Interviewer: Our starting design is a 94-residue minibinder against a VRR-NUC domain-containing protein from Rothia.

The target sequence: MNRTPLEKDVEKYLSKQCIKRRWLSYKFLSSETGVPDRIVILPGGEVWFLEIKRARGGRVSARQKHVINKLTTIGANVAVLYGHEGVTQWLAERDRS

The starting binder: EDEDEDEDEDEEEFTFPGYSHEEMNQYMQEAMEEAEEENGGGGSLAVKILQLAKLIAVFVTAAKKNPENAPEFYRAARSLYKVKLVLIPLLLQQ

This is the structural model for those sequences.
Amino acid sequence: MNRTPLEKDVEKYLSKQCIKRRWLSYKFLSSETGVPDRIVILPGGEVWFLEIKRARGGRVSARQKHVINKLTTIGANVAVLYGHEGVTQWLAERDRS
Amino acid sequence: EDEDEDEDEDEEEFTFPGYSHEEMNQYMQEAMEEAEEENGGGGSLAVKILQLAKLIAVFVTAAKKNPENAPEFYRAARSLYKVKLVLIPLLLQQ
């Protein structure tokens, strides 16, 4: 059975990867608002709203889905990233060849 | 414990042009904390909206101080503003 890193471990991994790339990364205060709780800002001014979840057992609530859908509809960059693998895949998509 | 651990020697490479990564992180951290204090703490939707407003101000200020790279800062500010506009109606429906 695989050990599942904690959500905070995944967030730390994302933060280190952002520092390495010269991206800004900040966390909103936690709450039950449904708003993604991390903001990443890339060079060029591209802003991403990210919800970080554990690889196993991470769940997106109905409120989170509702808010994410509204943000996606207006064209905001929003994603839910599961585990280190989710973060790594998202990073690869941003690191366009 | 050594000065090699104090800061990366390339810390200006971690930032948008005209600011070090540390400076931008500090401004954003202060904006987040200030919004929390003004709204009595917590992670309410009102606090998040105020946090977005203060982050927008950080990027507008950065744009004014670094006109050469202002488009990047304004792009970030506009993206944050669009999200704030979505959240305001949600707050009003509480």
């Amino acid at each position: 059975m695989n050990r599942t890193p904690l959500e905070k471990d995944v967030e730390k991994y994302l933060s280190k990867q952002c520092i390495k790339r010269r991206w800004l990364s900040y966390k909103f205060l936690s709450s039950e608002t449904g708003v993604p709780d991390r903001i990443v800002i890339l060079p060029g001014g591209e802003v991403w709203f990210l919800e970080i979840k554990r690889a196993r057992g991470g769940r997106v609530s109905a409120r989170q889905k509702h808010v994410i859908n509204k943000l996606t509809t207006i064209g905001a960059n929003v994603a839910v990233l599961y585990g280190h693998e989710g973060v790594t895949q998202w990073l690869a998509e941003r690191d366009r060849s | 414990e050594d000065e090699d651990e104090d800061e990366d020697e390339d810390e200006e490479e971690f930032t948008f042009p005209g600011y070090s990564h540390e400076e931008m992180n500090q401004y954003m951290q202060e904006a987040m904390e200030e919004a929390e204090e003004e709204n009595g703490g917590g992670g309410s939707l009102a606090v998040k909206i105020l946090q977005l407003a203060k982050l927008i101000a950080v990027f507008v200020t950065a744009a004014k101080k670094n006109p050469e790279n202002a488009p990047e800062f304004y792009r970030a500010a506009r993206s944050l503003y669009k999200v704030k506009l979505v959240l305001i109606p949600l707050l009003l429906q509480q």

How does it sit?

Designer: Structures and binding effects here are all computed, not measured. The binder's second helix lies along the target's Leu24, Tyr26 and Phe28. Its third reaches target Phe28, Thr33 and Phe49, and its fourth runs from target Gly44 across Val47 and Phe49 to Lys70, Leu71 and Ile74. Each trial mutates the current lead, initially this design.

Interviewer: What about Asn25 to His, Lys48 to Asp and Arg75 to Lys? The originals hydrogen-bond to target Tyr26, Leu29 and Gly44, respectively.

Designer: The predicted effect is neutral, so the lead stays. Those bonds disappear, while Asp48 makes one to target Thr33 and Phe16 reaches target Gly45. The old bonds may be dispensable, or the gains may compensate.

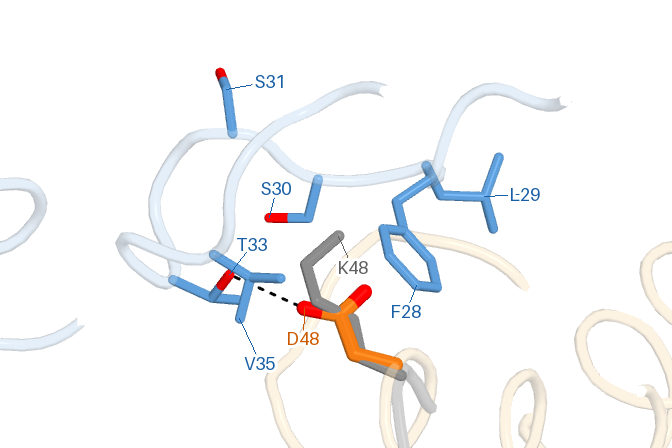
Lys48 to Asp near target Phe28, Leu29 and Thr33, with the old side chain gray, the new orange and target residues blue. In every panel, a dashed line is a polar contact in that particular model; some don't hold up in repeat predictions, and the text doesn't count them.

Interviewer: And Phe14 to Tyr, Leu52 to Met and Leu55 to Phe? Phe14 grazes target Arg22, Leu52 meets target Phe28 and Phe49, and Leu55 skims target Ile39.

Designer: Strongly negative, in the prediction. Tyr14 has no lasting contact, Met52 keeps both partners, and Phe55 presses against target Phe28 and Ile39. Binder Met32 loses Phe28, possibly through crowding.

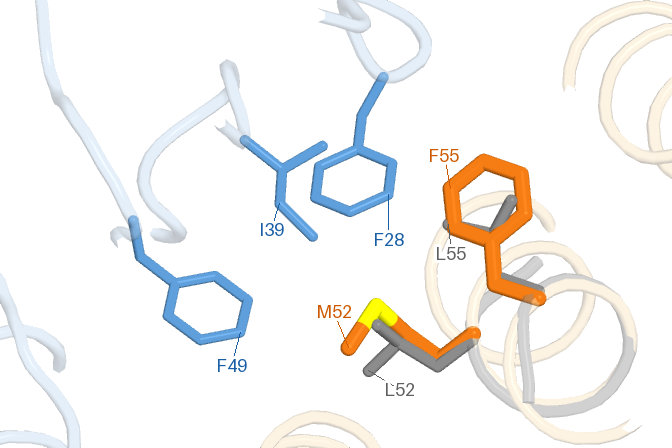
Leu52 to Met and Leu55 to Phe, with target Phe28, Ile39 and Phe49.

Interviewer: Take Glu72 to Gln, Arg75 to Lys and Ala76 to Leu. All sit against the target's Gly44–Gly45 turn, with Ala76 bonded backbone to backbone.

Designer: The predicted effect is large and negative. Leu76 reaches target Ile41 but loses that hydrogen bond, and Gln72 and Lys75 only brush the turn. Leucine may be too bulky for so close an approach.

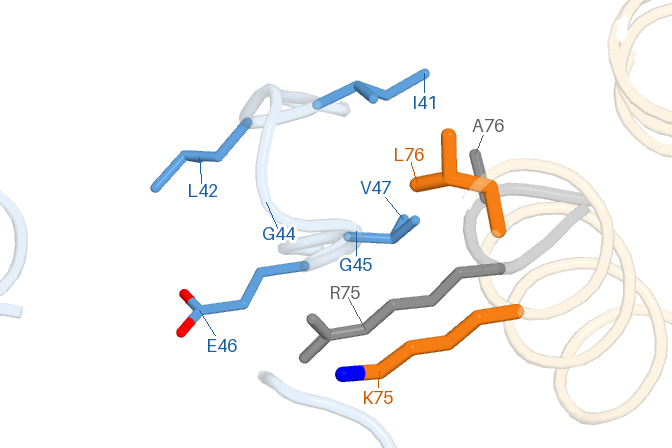
Ala76 to Leu and Arg75 to Lys, beside target Ile41, Gly44 and Gly45.

Interviewer: What of Glu13 to Gly, Phe14 to Leu, His21 to Tyr and Gly43 to Ser? Glu13 forms a salt bridge with target Arg22, which Phe14 grazes. His21 bonds to target Trp23, and Gly43 to target Ser31.

Designer: The predicted effect is strongly positive, and this becomes the current lead. Those polar links go, but Tyr21 lies against target Arg22 and Leu24, and binder Thr15 bonds to Arg22's backbone. The larger ring or a more flexible loop could help; the trial cannot separate them.

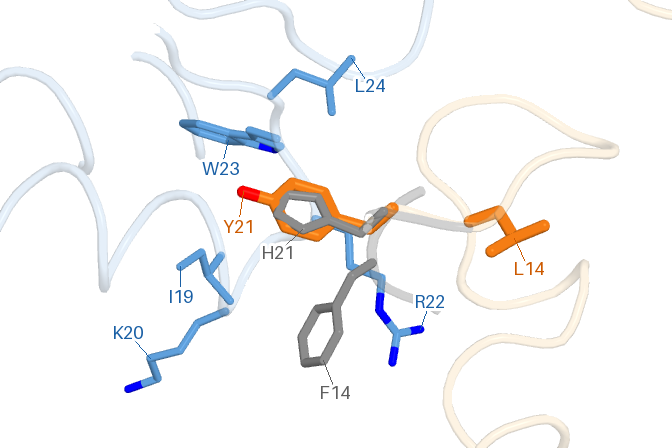
His21 to Tyr and Phe14 to Leu, near target Arg22, Trp23 and Leu24.

Interviewer: Consider Asn25 to His, Leu45 to Ile, Val83 to Thr and Val86 to Ala. Asn25 bonds to target Tyr26, Leu45 touches target Thr33, and both valines meet target Leu71.

Designer: A large negative effect is predicted. Ile45 retains its contact, but Thr83 and Ala86 both lose Leu71. His25 appeared in the neutral trial, so I suspect the thinner hydrophobic cover.

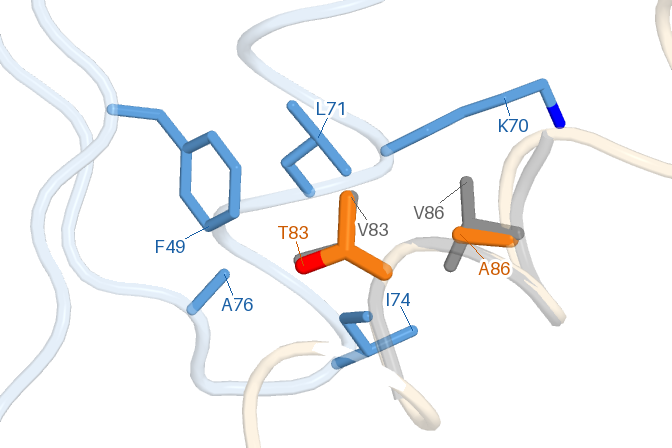
Val83 to Thr and Val86 to Ala, facing target Phe49, Leu71 and Ile74.

Interviewer: How about Asp8 to Arg, Thr15 to Phe, Arg75 to Gln and Val83 to Met? Asp8 is free of the target; the others touch target Arg22, Gly45, and Phe49 with Leu71, respectively.

Designer: The prediction is negative. Phe15 trades its Arg22 bond for target Leu24, Ile41 and Pro43, and Met83 adds target Val35. Binder Met28, Leu52 and Val86 each lose a partner, so the bulk may displace neighbors.

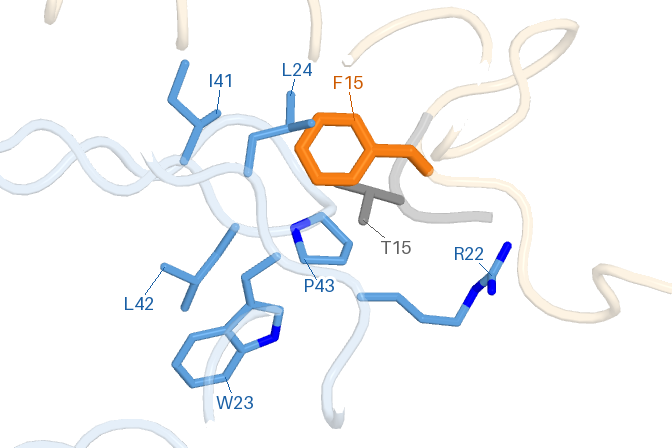
Thr15 to Phe, among target Arg22, Leu24, Ile41 and Pro43.

Interviewer: Then Glu9 to Arg, Leu80 to Pro and Leu90 to Arg? Glu9 makes no stable contact, Leu80 touches target Val47, and Leu90 target Val67 and Lys70.

Designer: The predicted effect is sharply negative, and the binder cannot be placed reliably. Proline probably disrupts the fourth helix, and Arg90 would bring positive charge near target Lys70.

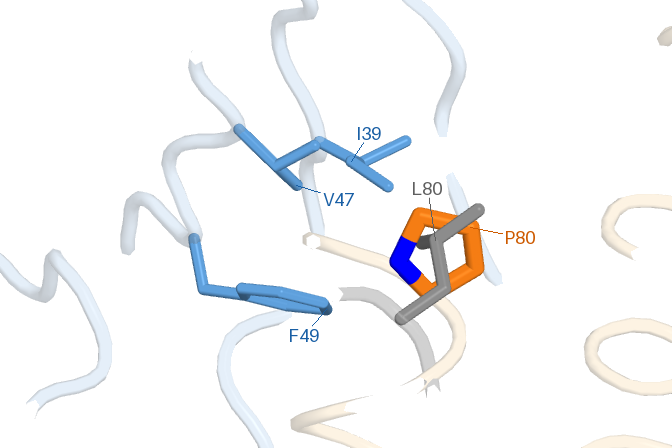
Leu80 to Pro, laid onto the earlier design's pose, with target Ile39, Val47 and Phe49.

Interviewer: What happens with Glu9 to Lys and Val86 to Ile? Only Val86 is engaged, against target Lys70, Leu71 and Ile74.

Designer: It comes out negative in the prediction. Ile86 keeps the same partners and Lys9 stays unengaged. Target Leu24 exchanges binder Met28 for Thr15, but the contacts offer no clear explanation.

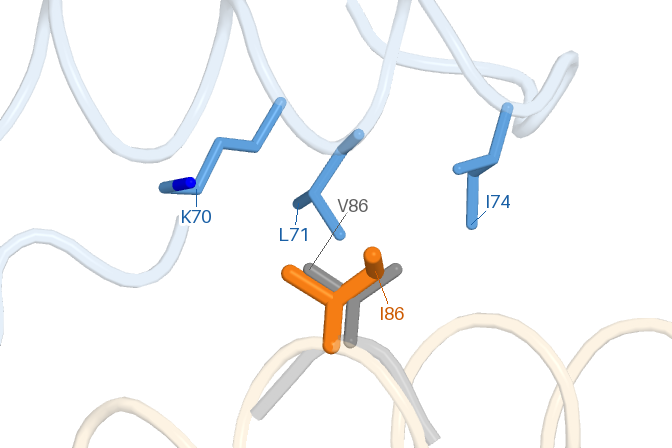
Val86 to Ile, against target Lys70, Leu71 and Ile74.

Interviewer: And Phe16 to Asn, Ser79 to Phe and Leu87 to Val? Phe16 covers target Leu24, Ile41 and Gly45, Ser79 meets target Val47, and Leu87 target Val35.

Designer: Here the predicted effect is heavily negative. Phe79 and Val87 keep their partners, but Asn16 disengages. A small polar side chain likely cannot replace the ring on that hydrophobic patch, even with new salt bridges elsewhere.

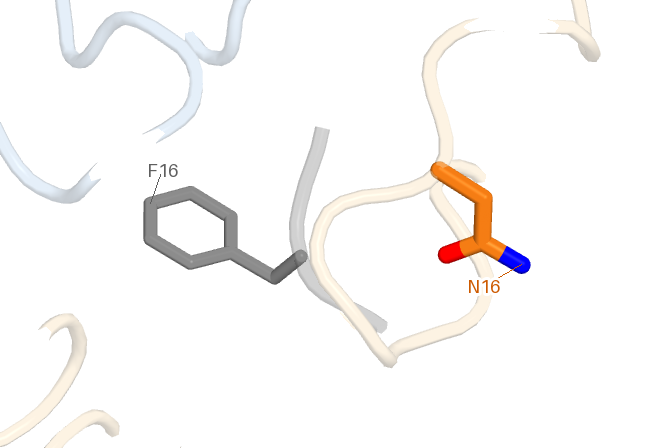
Phe16 to Asn, with the old binder laid onto the new pose and no target residue close enough to draw.

Interviewer: Suppose Met32 to Ile, Ser43 to Phe, Val83 to Ile and Leu87 to Phe. Met32 touches target Tyr26 and Phe28, Ser43 nothing consistently, Val83 target Phe49 and Leu71, and Leu87 target Val35.

Designer: The predicted effect is negative, by a wide margin. Phe87 adds target Phe49 and Ile83 keeps its partners, but Ile32 loses Phe28 and Phe43 finds none. Binder Leu45 and Lys48 also shed contacts, suggesting the larger residues disturb the fit.

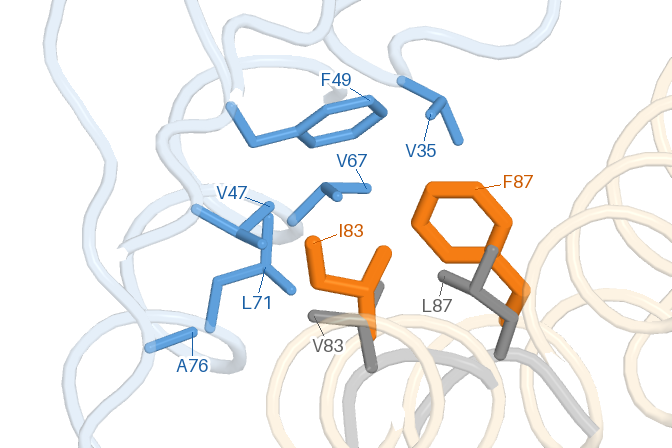
Val83 to Ile and Leu87 to Phe, near target Val35, Phe49 and Leu71.

Interviewer: What about Asn25 to Glu, Leu52 to Phe and Arg75 to Gly? These meet target Tyr26, Phe28 with Phe49, and Gly45, respectively.

Designer: Strongly negative again, as modelled. Glu25 loses the Tyr26 bond, Phe52 keeps only Phe49, and Gly75 hardly reaches the target. The ring may fit poorly, and glycine may loosen the helix.

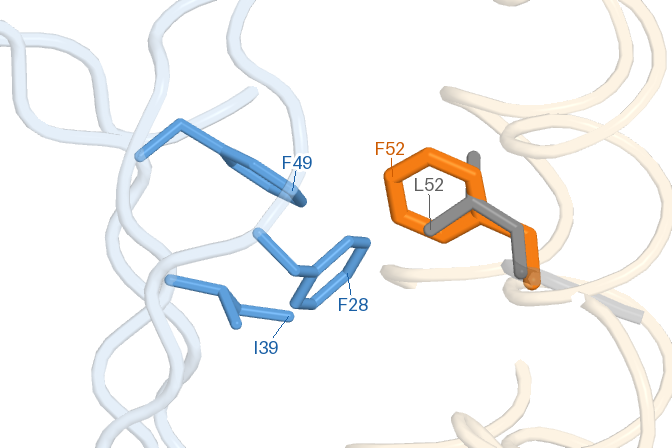
Leu52 to Phe, with target Phe28, Ile39 and Phe49.

Interviewer: Take Leu14 to Glu and Glu72 to Gly. Leu14 skims target Arg22, and Glu72 rests on target Gly44.

Designer: The predicted effect is positive, and both enter the current lead. Glu14 touches target Pro43, Gly72 only grazes the turn, and binder Lys48 bonds to target Ser30's backbone. Glutamate may suit this loop position better, or removing Glu72's side chain may ease the approach.

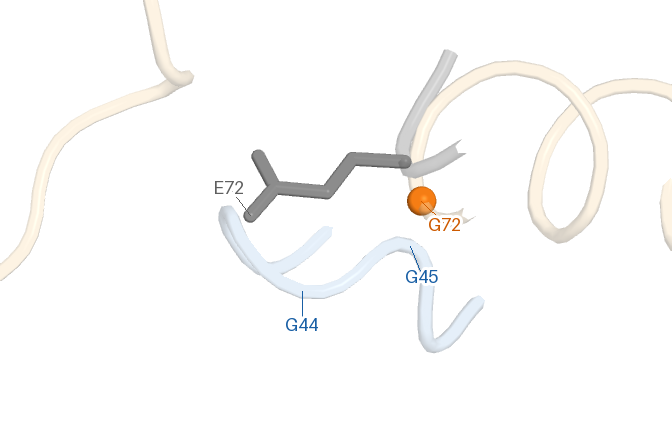
Glu72 to Gly, beside target Gly44 and Gly45.

Interviewer: How do Glu36 to Leu and Leu80 to Phe fare? Glu36 bonds to target Tyr26 and touches target Leu29; Leu80 meets target Val47.

Designer: Their predicted effect is negative. Leu36 cannot make that bond. Phe80 spreads onto target Ile39, Ile41 and Phe49, while binder Leu52 loses Phe49, so the ring may merely compete for space.

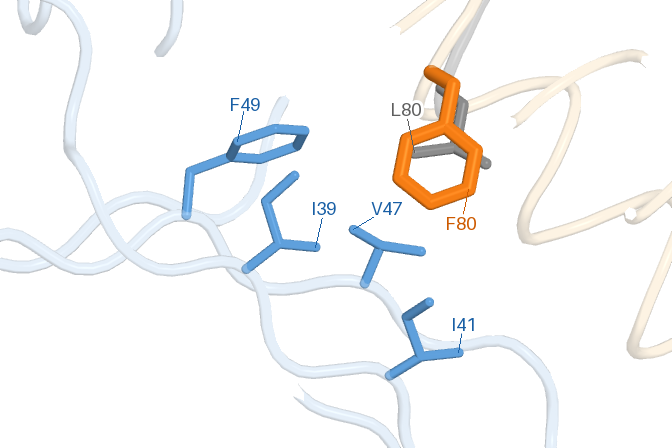
Leu80 to Phe, over target Ile39, Ile41, Val47 and Phe49.

Interviewer: And Glu3 to Ser with Thr15 to Ile? Glu3 is unengaged, and Thr15 rests against target Arg22.

Designer: The prediction shows a large negative effect. Ser3 remains free. Ile15 moves onto target Leu24 and Ile41, and binder Phe16 loses both. Like Phe15 earlier, it seems drawn to a patch that is already occupied.

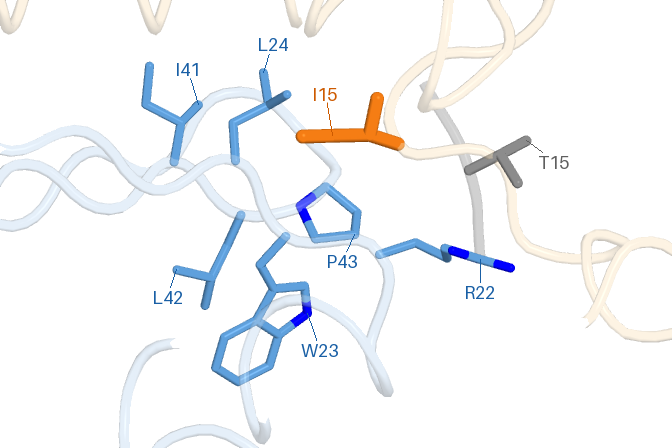
Thr15 to Ile, near target Arg22, Leu24 and Ile41.

Interviewer: Consider Asp10 to Lys, Pro17 to Met and Ser44 to Pro. Only Ser44 holds a contact, a hydrogen bond to target Ser30.

Designer: A positive effect is predicted, making this the current lead. Lys10 stays free, Met17 covers target Pro43 and Gly44, and Pro44 nestles against target Ser30 and Glu32. Methionine plausibly extends the loop's grip, while proline can suit the start of a helix.

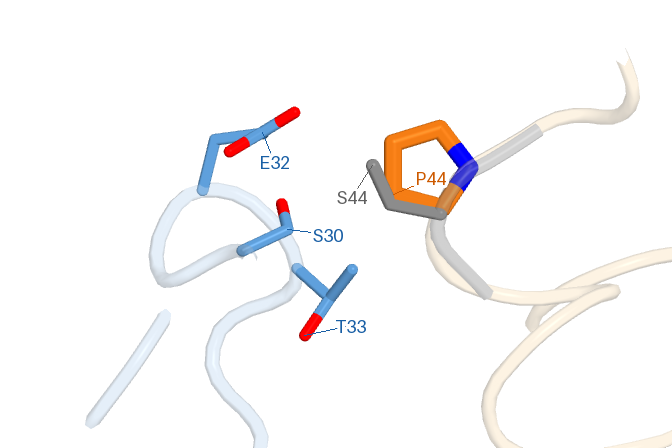
Ser44 to Pro, by target Ser30, Glu32 and Thr33.

Interviewer: What of Tyr21 to Phe and Lys82 to Arg? Tyr21 lies along target Arg22, Trp23 and Leu24, bonding to Trp23's backbone; Lys82 brushes target Ile74.

Designer: The predicted effect is essentially nil, and the lead stands. Phe21 keeps the packing without the bond, and Arg82 bonds to Ile74's backbone. The ring may matter more than its hydroxyl, unless the changes offset each other.

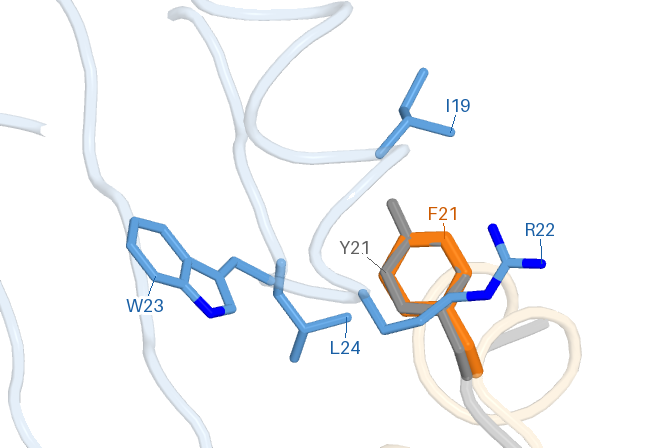
Tyr21 to Phe, along target Arg22, Trp23 and Leu24.

Interviewer: And Lys48 to Pro, Leu52 to Phe, Arg75 to Ala and Ser79 to Glu? Lys48 bonds to target Ser30 and Thr33, and the others meet target Phe49, Gly44 and Val47, respectively.

Designer: That is negative in the prediction. Phe52 adds target Phe28 and Glu79 keeps Val47, but Pro48 and Ala75 lose their hydrogen bonds. Since Asp48 was tolerated in combination, proline's strain on the helix is a likelier culprit than lost charge.

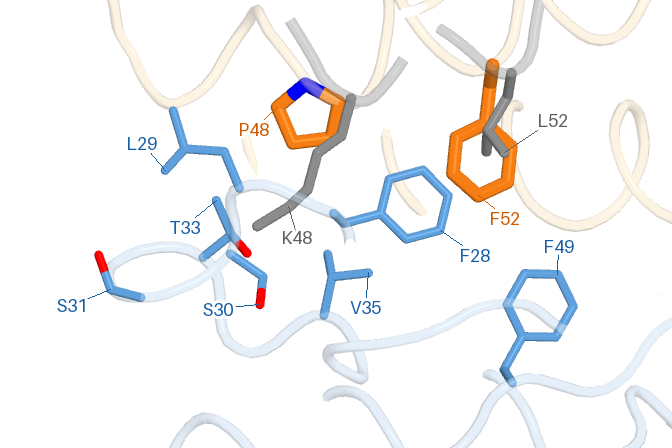
Lys48 to Pro and Leu52 to Phe, near target Phe28, Thr33 and Phe49.

Interviewer: Which design is best overall?

Designer: The lead that introduced Met17, with a confidently modelled interface and a large predicted gain over the start. It carries Lys10, Gly13, Glu14, Met17, Tyr21, Ser43, Pro44 and Gly72.

Its sequence: EDEDEDEDEKEEGETFMGYSYEEMNQYMQEAMEEAEEENGGGSPLAVKILQLAKLIAVFVTAAKKNPENAPGFYRAARSLYKVKLVLIPLLLQQ

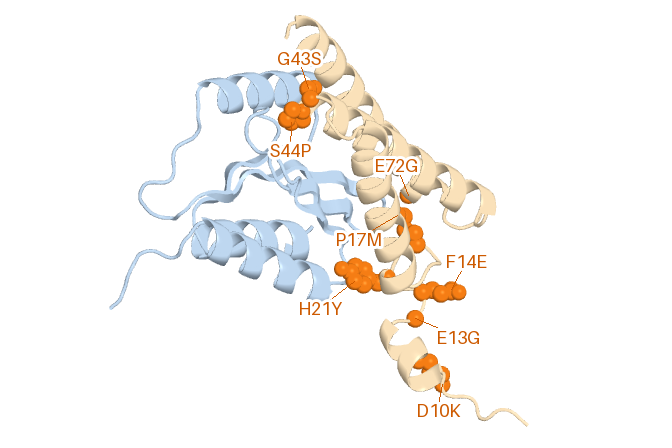
The final complex, with the target pale blue, the binder pale orange and side chains that differ from the start as orange spheres.

Interviewer: So what does this target want from a binder?

Designer: Mutations came in groups, so individual preferences are inferences. The predictions favor aromatic rings at binder positions 16 and 21 around target Leu24, a small polar residue at 15, and methionine at 17 over target Pro43. They favor Pro44 by target Ser30, a hydrogen-bonding side chain at 48 near target Thr33, and small residues at 72 and 76 against the target's glycine turn.

Across target Val35, Val47, Phe49 and the helix bearing Leu71, they favor the original moderate hydrophobics: leucines at 52, 80, 87 and 90, and valines at 83 and 86. They argue against enlarging or shrinking these, placing proline within a helix, or adding hydrophobic side chains that displace an existing contact.